Designing a Minibinder Against a Cupriavidus DUF6471 Protein

The surface this binder covers is a set of helices and connecting loops on a DUF6471 domain-containing protein from Cupriavidus, where leucines and a proline lie among arginines and glutamates. The binder, 86 residues long, lays its second and third helices across that surface. All structures and binding effects described here come from computation, and none has been measured in a laboratory.

Target sequence: MATRTARGVLARKDFSFAQLAERISVDGMPESLRGTESKIHRGTYSLAFFLAMLDVVGAEYPTQWTKFIDSNKSWENAAKHVFLHEMKAHGLSVKDLSDRLEELGISLKPEKVEAQLANGELPFTAFLQLALVVPVSEFTRFVDRNDLLEAAGDREFSAFQGKP

Starting binder: GRITRMIEEAFERFLRRLAAAKEPKQAFRAYLQLWRDVAKILEEHPDVTPEDEEVSHVLLEEAAEIYAKRANELYPERARRKARNS

Predicted complex (target, then binder):
């Protein structure tokens, strides 16, 4: 889940949920205030939604993403290109990513990732999991440290933190 | 300041753990431990300045690059790529 990351972005730009809901559109469809609040509160929003949010609030973002954000009218397509760019920058296939994550105790099926890439509907949490395997230049400023640690798999941290 | 030094010491521990890593999972654990250490330092010290936050971002960014380089040396696909005579 990635609630803290989204709230951090809004807070740094002094944006309310209402201001965001008025302006954000991922697929040409406006978001309701309740829908926007729910996505952020649950932390289940897509990478496309995250990129759209960065654009709406005027947030800075990793320099390597500029060409995908500035030139695209489809946030789903921008999200696909961002994900593929970061993965390919480190010479990884989707299968390599899946294999590395599995070794770390994170189950991410390659066929599911490929389907989500093809339709541009990647969850933001899947992108956090990519960032655990490959560095994403300049990304540390946008991610809440606890959201990244949570995405690392509760199995490892839950075992230590869950002991009374 | 003092908080900056605490963050720098966490980074030095990360470097030593990473250098000792013999498998990708060990490198990964060293990297995650740095994130955990930094998060704890920043949470426990409400007097953190913007300058301290900046140090944390710079060092985490550098750590990500060093971790990725080391992890890539330890992953089996590194050996397969070398065998393909690329």
């Amino acid at each position: 889940m990635a609630t803290r990351t989204a709230r951090g972005v809004l807070a740094r730009k002094d944006f309310s949920f209402a201001q965001l809901a008025e302006r954000i559109s991922v697929d040409g469809m406006p978001e309701s205030l309740r829908g926007t609040e729910s996505k952020i509160h649950r932390g289940t929003y897509s990478l496309a939604f995250f990129l759209a949010m960065l654009d709406v609030v005027g947030a800075e973002y990793p320099t390597q993403w500029t060409k995908f954000i500035d030139s695209n009218k489809s946030w789903e397509n921008a999200a696909k290109h961002v994900f593929l760019h970061e993965m390919k920058a480190h010479g990884l296939s989707v299968k390599d990513l899946s294999d590395r994550l599995e070794e770390l105790g994170i189950s991410l099926k390659p066929e599911k990732v490929e389907a989500q890439l093809a339709n541009g509907e990647l969850p933001f949490t899947a992108f956090l999991q990519l960032a655990l395997v490959v560095p994403v230049s300049e990304f540390t400023r946008f991610v809440d440290r606890n959201d990244l640690l949570e995405a690392a798999g509760d199995r490892e941290f839950s075992a230590f933190q869950g002991k009374p | 300041g003092r908080i900056t030094r605490m963050i720098e010491e966490a980074f030095e521990r990360f470097l030593r753990r990473l250098a000792a890593a013999k498998e990708p999972k060990q490198a990964f654990r060293a990297y995650l431990q740095l994130w955990r250490d930094v998060a704890k330092i920043l949470e426990e010290h409400p007097d953190v300045t913007p300058e301290d936050e900046e140090v944390s971002h710079v060092l985490l960014e550098e750590a990500a690059e060093i971790y990725a380089k080391r992890a890539n040396e330890l992953y089996p696909e590194r050996a397969r790529r070398k065998a393909r005579n690329s």

At the start, the binder's second helix sets Phe28, Leu32 and Trp35 against largely nonpolar target side chains, including Leu104, Leu132, Leu148 and Ala152. Its third helix runs past the target's Arg141, Thr140, Pro135 and Arg100. Each mutant is made from the running best, initially the starting binder, and compared with it. All replacements are in the binder.

1. What does K25R, an exchange of one positive side chain for another in the second helix, do to the design? Result: Predicted binding is unchanged, and the starting binder stays the running best. Lys25 only grazes the target's Glu103 and Leu104, and Arg25 extends that faint contact to Glu102 and Gly105 without forming a salt bridge. A hydrogen bond appearing elsewhere, from binder Ser56 to target Arg145, brings no evident benefit.

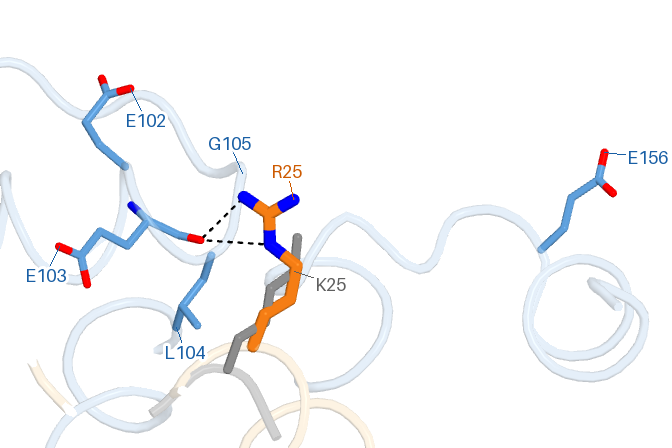
K25R beside target residues Glu102, Glu103, Leu104 and Gly105, with the old side chain in gray, the new one in orange and the target's residues in blue. Throughout, dashed lines are the polar contacts of just the one model drawn; the description keeps to bonds found in a majority of the models.

2. How does the binder respond to P76A, in its third helix? Result: The mutant is predicted to bind more tightly and becomes the running best, so Ala76 is carried forward. Neither proline nor alanine makes lasting contact with the target, but the nearby binder residue Arg78 gains a salt bridge to target Glu103. Proline lacks the backbone NH that a helix uses for hydrogen bonding, so alanine may allow a more regular helix that positions Arg78 better.

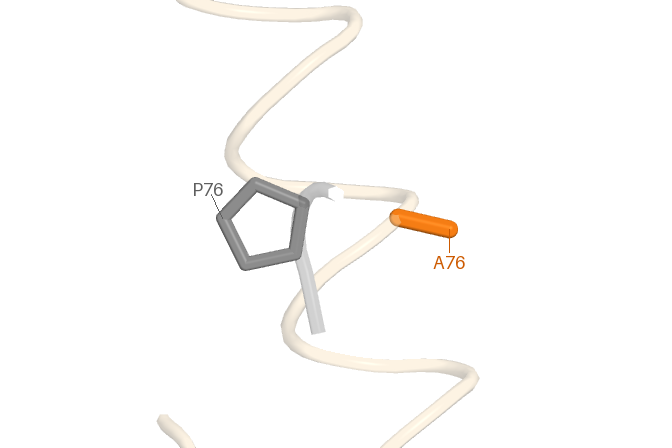
P76A, with no target residue near enough to be drawn.

3. What follows when Y75K and R78Q are made together in that same stretch? Result: The mutant ranks far worse and is discarded. Binder Tyr75 rests against target Arg100, whereas Lys75 brings a positive charge close to that arginine, although it also pairs with target Glu103. Gln78 gives up the salt bridge to Glu103, and binder Asn72 loses its hydrogen bond to Arg100. Charge repulsion and lost contacts could both contribute, and the two replacements cannot be judged separately.

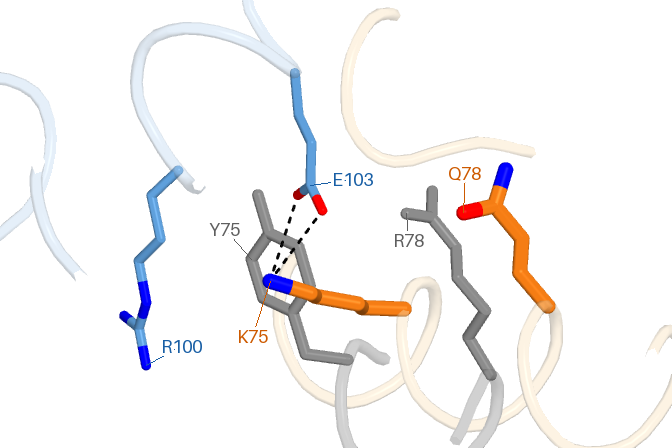
Y75K and R78Q with the target's Arg100 and Glu103.

4. Does shortening an acidic side chain in the second helix, with E43D, make a difference? Result: The replacement is predicted to be neutral, and Glu43 stays. Like the glutamate, Asp43 forms a hydrogen bond with target Asn146. Both offer a carboxylate to the asparagine's amide, and the site seems able to accommodate either length.

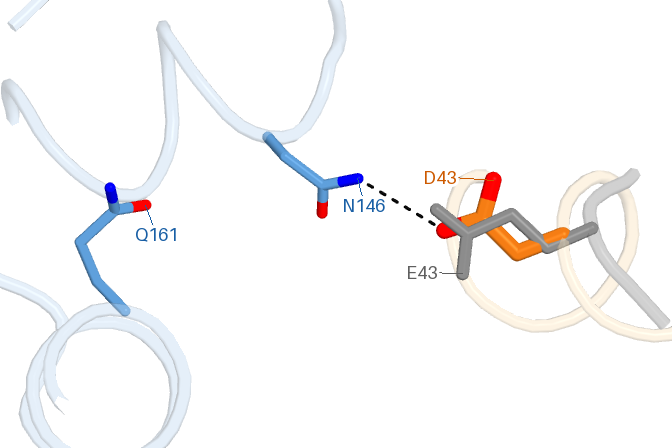
E43D near Asn146 and Gln161 of the target.

5. How does the combination of E43F and Y75N fare? Result: Predicted binding is greatly reduced, and neither replacement is kept. Phe43 cannot supply the hydrogen bond to target Asn146 and leans on target Gln161 instead. The small Asn75 only skims the target's Arg100 and Glu103, where tyrosine gives the arginine a broad ring to lie against. Either loss, or both, could account for the drop.

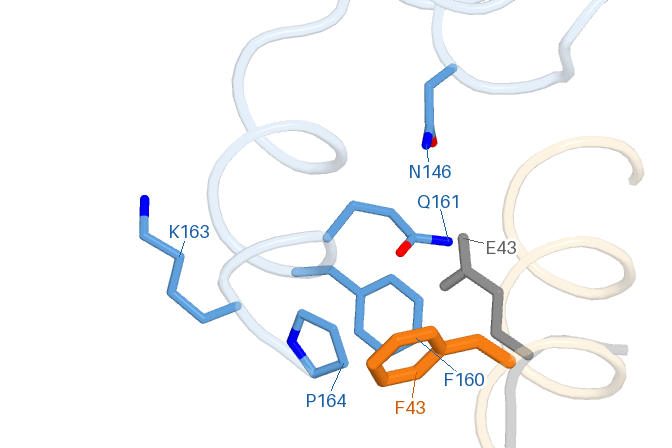
E43F among the target's Asn146, Phe160, Gln161, Lys163 and Pro164.

6. What is the effect of L32A, in the middle of the second helix? Result: This mutant is predicted to bind more weakly, so Leu32 is retained. The leucine sits against target Ala152, while alanine loses that contact and hardly reaches target Leu149. Since this is the only replacement, the cost belongs to position 32, probably because a methyl group leaves a nonpolar space underfilled.

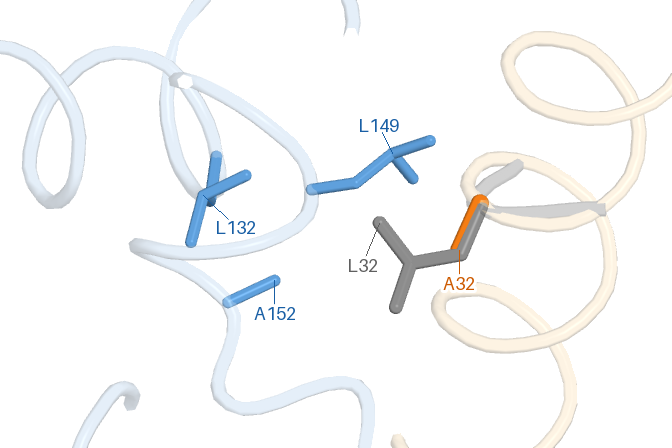
L32A facing Leu132, Leu149 and Ala152 of the target.

7. What happens when K25R is joined by E73K, a charge reversal in the third helix? Result: The mutant ranks about level with the running best and is not adopted. Here Arg25 keeps the lysine's packing against target Leu104 and adds a hydrogen bond to the backbone of target Glu103. Position 73 stays clear of the target with either charge. A salt bridge also forms between binder Glu53 and target Arg145, showing that added polar contacts need not improve a prediction.

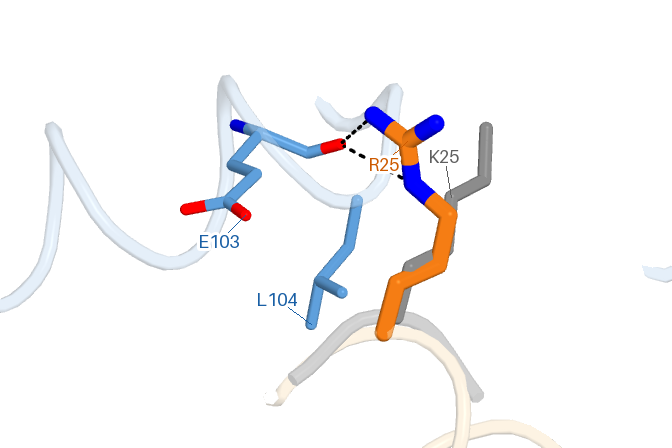
K25R next to the target's Glu103 and Leu104.

8. And what does E73K do alone? Result: Predicted binding is again unchanged, and Glu73 remains. Neither glutamate nor lysine holds a contact with the target, which probably explains why the sign of the charge matters so little here.

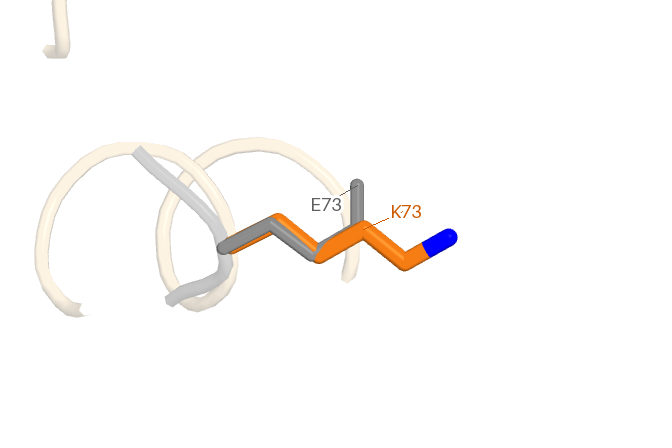
E73K, with no target residue within drawing range.

9. How do F28I and A39Q, both in the second helix, affect the design? Result: The pair is predicted to be deleterious and is dropped. Phe28 spans the target's Leu104 and Leu132, but the shorter, branched Ile28 reaches only Leu104. Gln39 keeps the alanine's contact with target Arg145 and extends to target Asn146. Reduced nonpolar packing at position 28 is a plausible cause, though the glutamine may share responsibility.

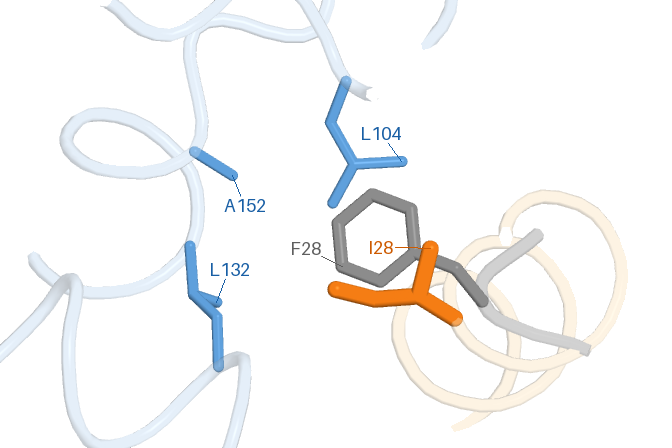
F28I with target residues Leu104, Leu132 and Ala152.

10. What comes of combining F28L with L60A, in the third helix? Result: The mutant ranks worse, leaving the running best in place. Leu28 still meets the target's Leu104 and Leu132, and Ala60 still meets target Thr140, so the partners alone do not explain the result. Binder His57 loses its hydrogen bond to the Thr140 backbone, while binder Leu32, Trp35 and Val38 gain packing. Both new side chains are smaller and may fill the interface less completely.

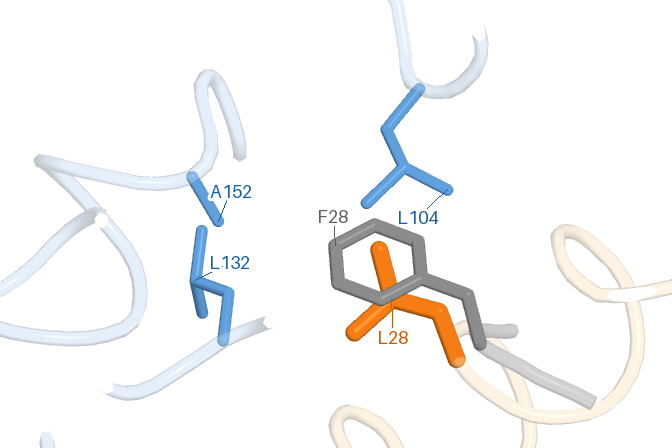
F28L opposite the target's Leu104, Leu132 and Ala152.

11. Does pairing K25R with P50D, at the start of the third helix, alter the prediction? Result: Together they are predicted to be neutral, and neither is carried forward. Arg25 merely brushes the target's Glu103 and Leu104, where lysine packs against the leucine. Position 50 has no persistent target contact before or after. The salt bridge from binder Glu53 to target Arg145 reappears, again without a clear gain.

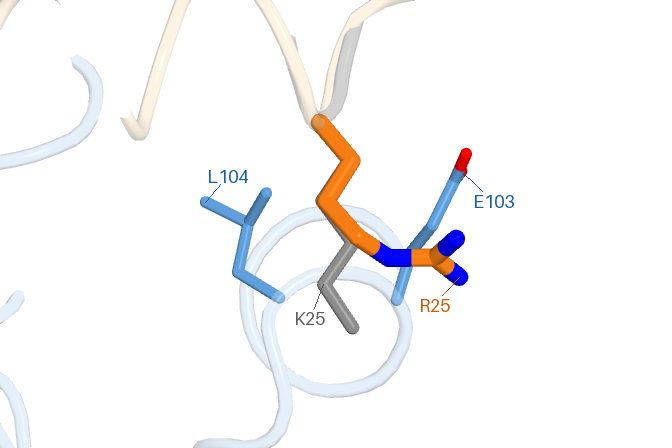
K25R alongside Glu103 and Leu104 of the target.

12. How does a mutant carrying A39S and H57Y compare? Result: It ranks about the same, so Ala39 and His57 stay. Ser39 remains against target Arg145, and its hydroxyl allows a hydrogen bond to target Asn146. His57 hydrogen-bonds to target Thr140, including its backbone, and lies against target Arg141. Tyr57 packs against both residues and has a backbone hydrogen bond with Thr140. Either ring appears to fit, although opposing effects of the two replacements could be cancelling.

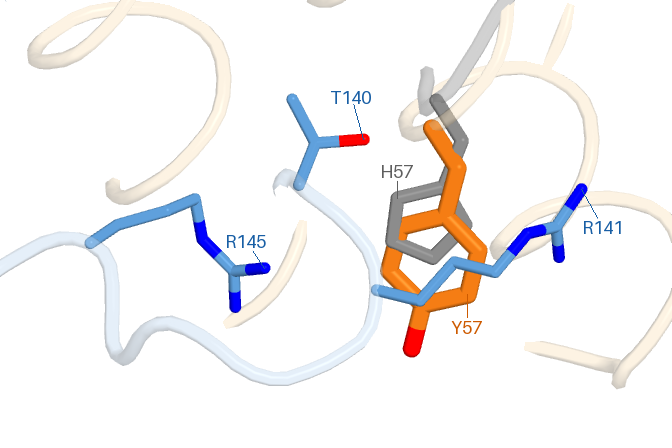
H57Y with the target's Thr140, Arg141 and Arg145.

13. What do E54L and Y75F, far apart along the third helix, do together? Result: Predicted binding is reduced, and the mutant is set aside. Leu54 forfeits the glutamate's salt bridge to target Arg141 and finds no other partner. Phe75 still lies against target Arg100 and also meets target Glu103. Elsewhere, the binder's hydrogen bonding from His57 to target Thr140 shifts, and new contacts from binder Leu32 and Glu53 do not compensate. The lost charge pair is the likelier cause, but a role for the tyrosine hydroxyl is not excluded.

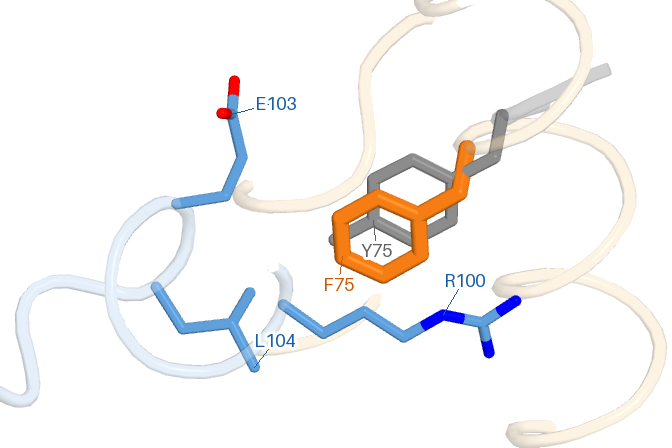
Y75F near target residues Arg100, Glu103 and Leu104.

14. What does the much larger side chain of L42W do in the second helix? Result: Predicted binding holds steady, and Leu42 is kept. The leucine only just reaches target Arg145, whereas tryptophan packs against it, as binder Val38 now does too. Meanwhile, binder Glu43 loses its hydrogen bond to target Asn146, and binder His57 loses its hydrogen bonding to target Thr140. The added packing may simply offset these losses.

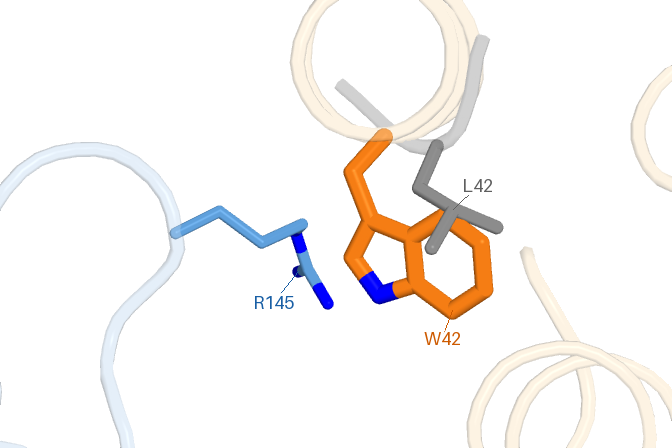
L42W beside the target's Arg145.

15. How does the design respond to L60M? Result: The replacement is predicted to be neutral and is not taken up. Methionine rests on target Thr140 as leucine does, suggesting that either sizeable nonpolar chain suits the spot. Binder Trp35, Val38 and Ser56 gain contacts, while binder His57 and Glu61 lose hydrogen bonds to the target's backbone, with no net effect.

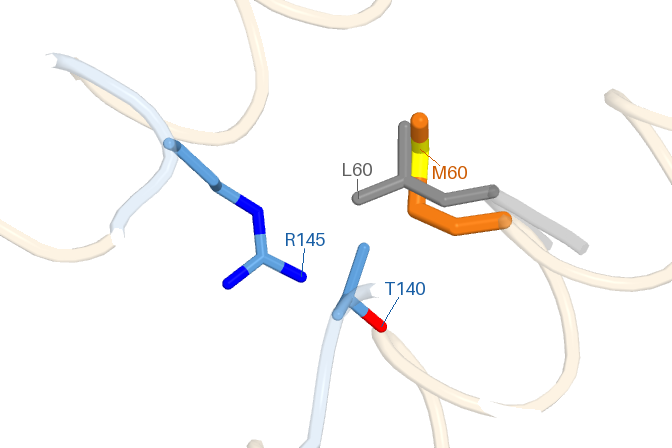
L60M with Thr140 and Arg145 of the target.

16. What happens with F28V as the only replacement? Result: The mutant is predicted to bind more weakly, and the running best stands. Like isoleucine, valine contacts target Leu104 but falls short of target Leu132, and new packing of binder His57 on target Thr140 does not make up for it. This isolates a cost at position 28 and suggests that a short, branched side chain fills the site poorly.

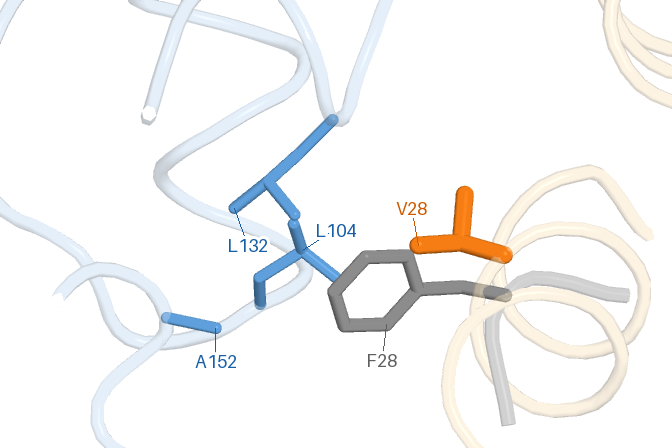
F28V across from the target's Leu104, Leu132 and Ala152.

17. What is the effect of F28M together with A68F, in the third helix? Result: Predicted binding is improved, and this mutant becomes the running best. Ala68 touches only target Pro135, while Phe68 spreads over the target's His90, Val134 and Pro135. Met28 keeps the contact with target Leu104 and trades Leu132 for Glu103. Binder Lys25, Leu32 and Trp35 also gain packing, on target Glu103, Leu104 and Phe139 respectively. The new ring plausibly buries a previously uncovered patch, and flexible methionine may fit better than the branched residues. Neither replacement is tested alone, so the credit belongs to the pair.

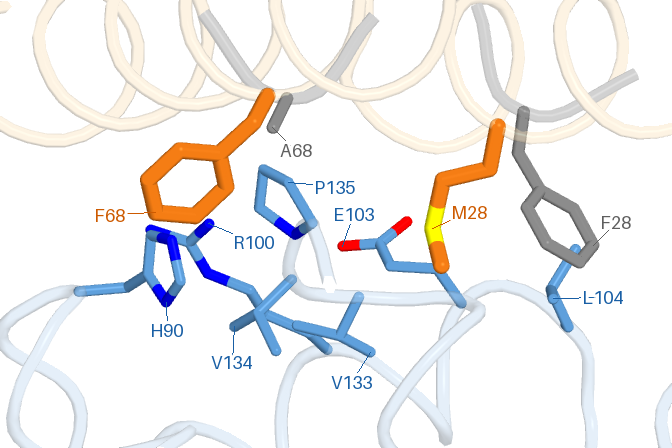
F28M and A68F with the target's His90, Glu103, Leu104, Val134 and Pro135.

The best design overall carries P76A, F28M and A68F. It ranks far better than the starting binder, and its interface is predicted with confidence.

Final binder: GRITRMIEEAFERFLRRLAAAKEPKQAMRAYLQLWRDVAKILEEHPDVTPEDEEVSHVLLEEAAEIYFKRANELYAERARRKARNS

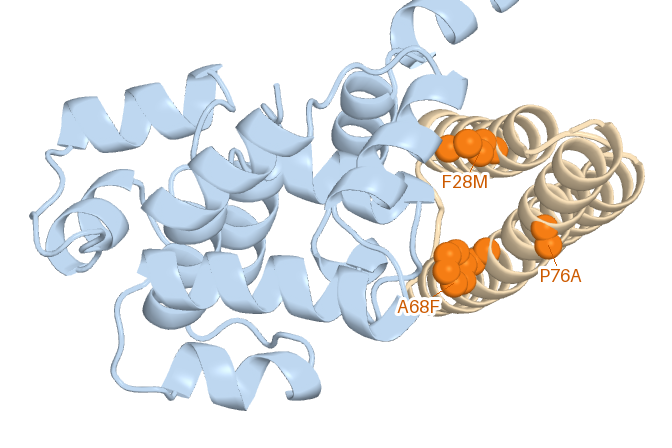
The whole final complex, with the target in pale blue, the binder in pale orange and the side chains that differ from the start as orange spheres.

Against this target, the predictions favor well-filled nonpolar contacts bordered by complementary charges. On the binder's second helix, they prefer leucine to alanine at position 32, facing target Leu104 and Ala152. Position 28, also against Leu104, does well as phenylalanine, or as methionine when accompanied by Phe68, whose ring covers the target's His90, Val134 and Pro135. Binder Trp35 lies against target Phe139, Thr140, Arg145 and Leu148, though no mutant tests it. Leucine or methionine serves at binder position 60, and either acid at position 43.

On the third helix, the favored designs have an acid at position 54 for target Arg141, tyrosine at 75 against target Arg100, and arginine at 78 for target Glu103, although the evidence for each comes from paired replacements. Alanine is preferred to proline at binder position 76, even without direct contact. The predictions argue against shrinking the binder's side chain at 32, using short or branched residues at 28, and losing the ring at 75, whether to a small polar residue or to a positive charge beside the target's Arg100. The replacements tried at binder positions 25, 42, 50 and 73 offer no predicted advantage.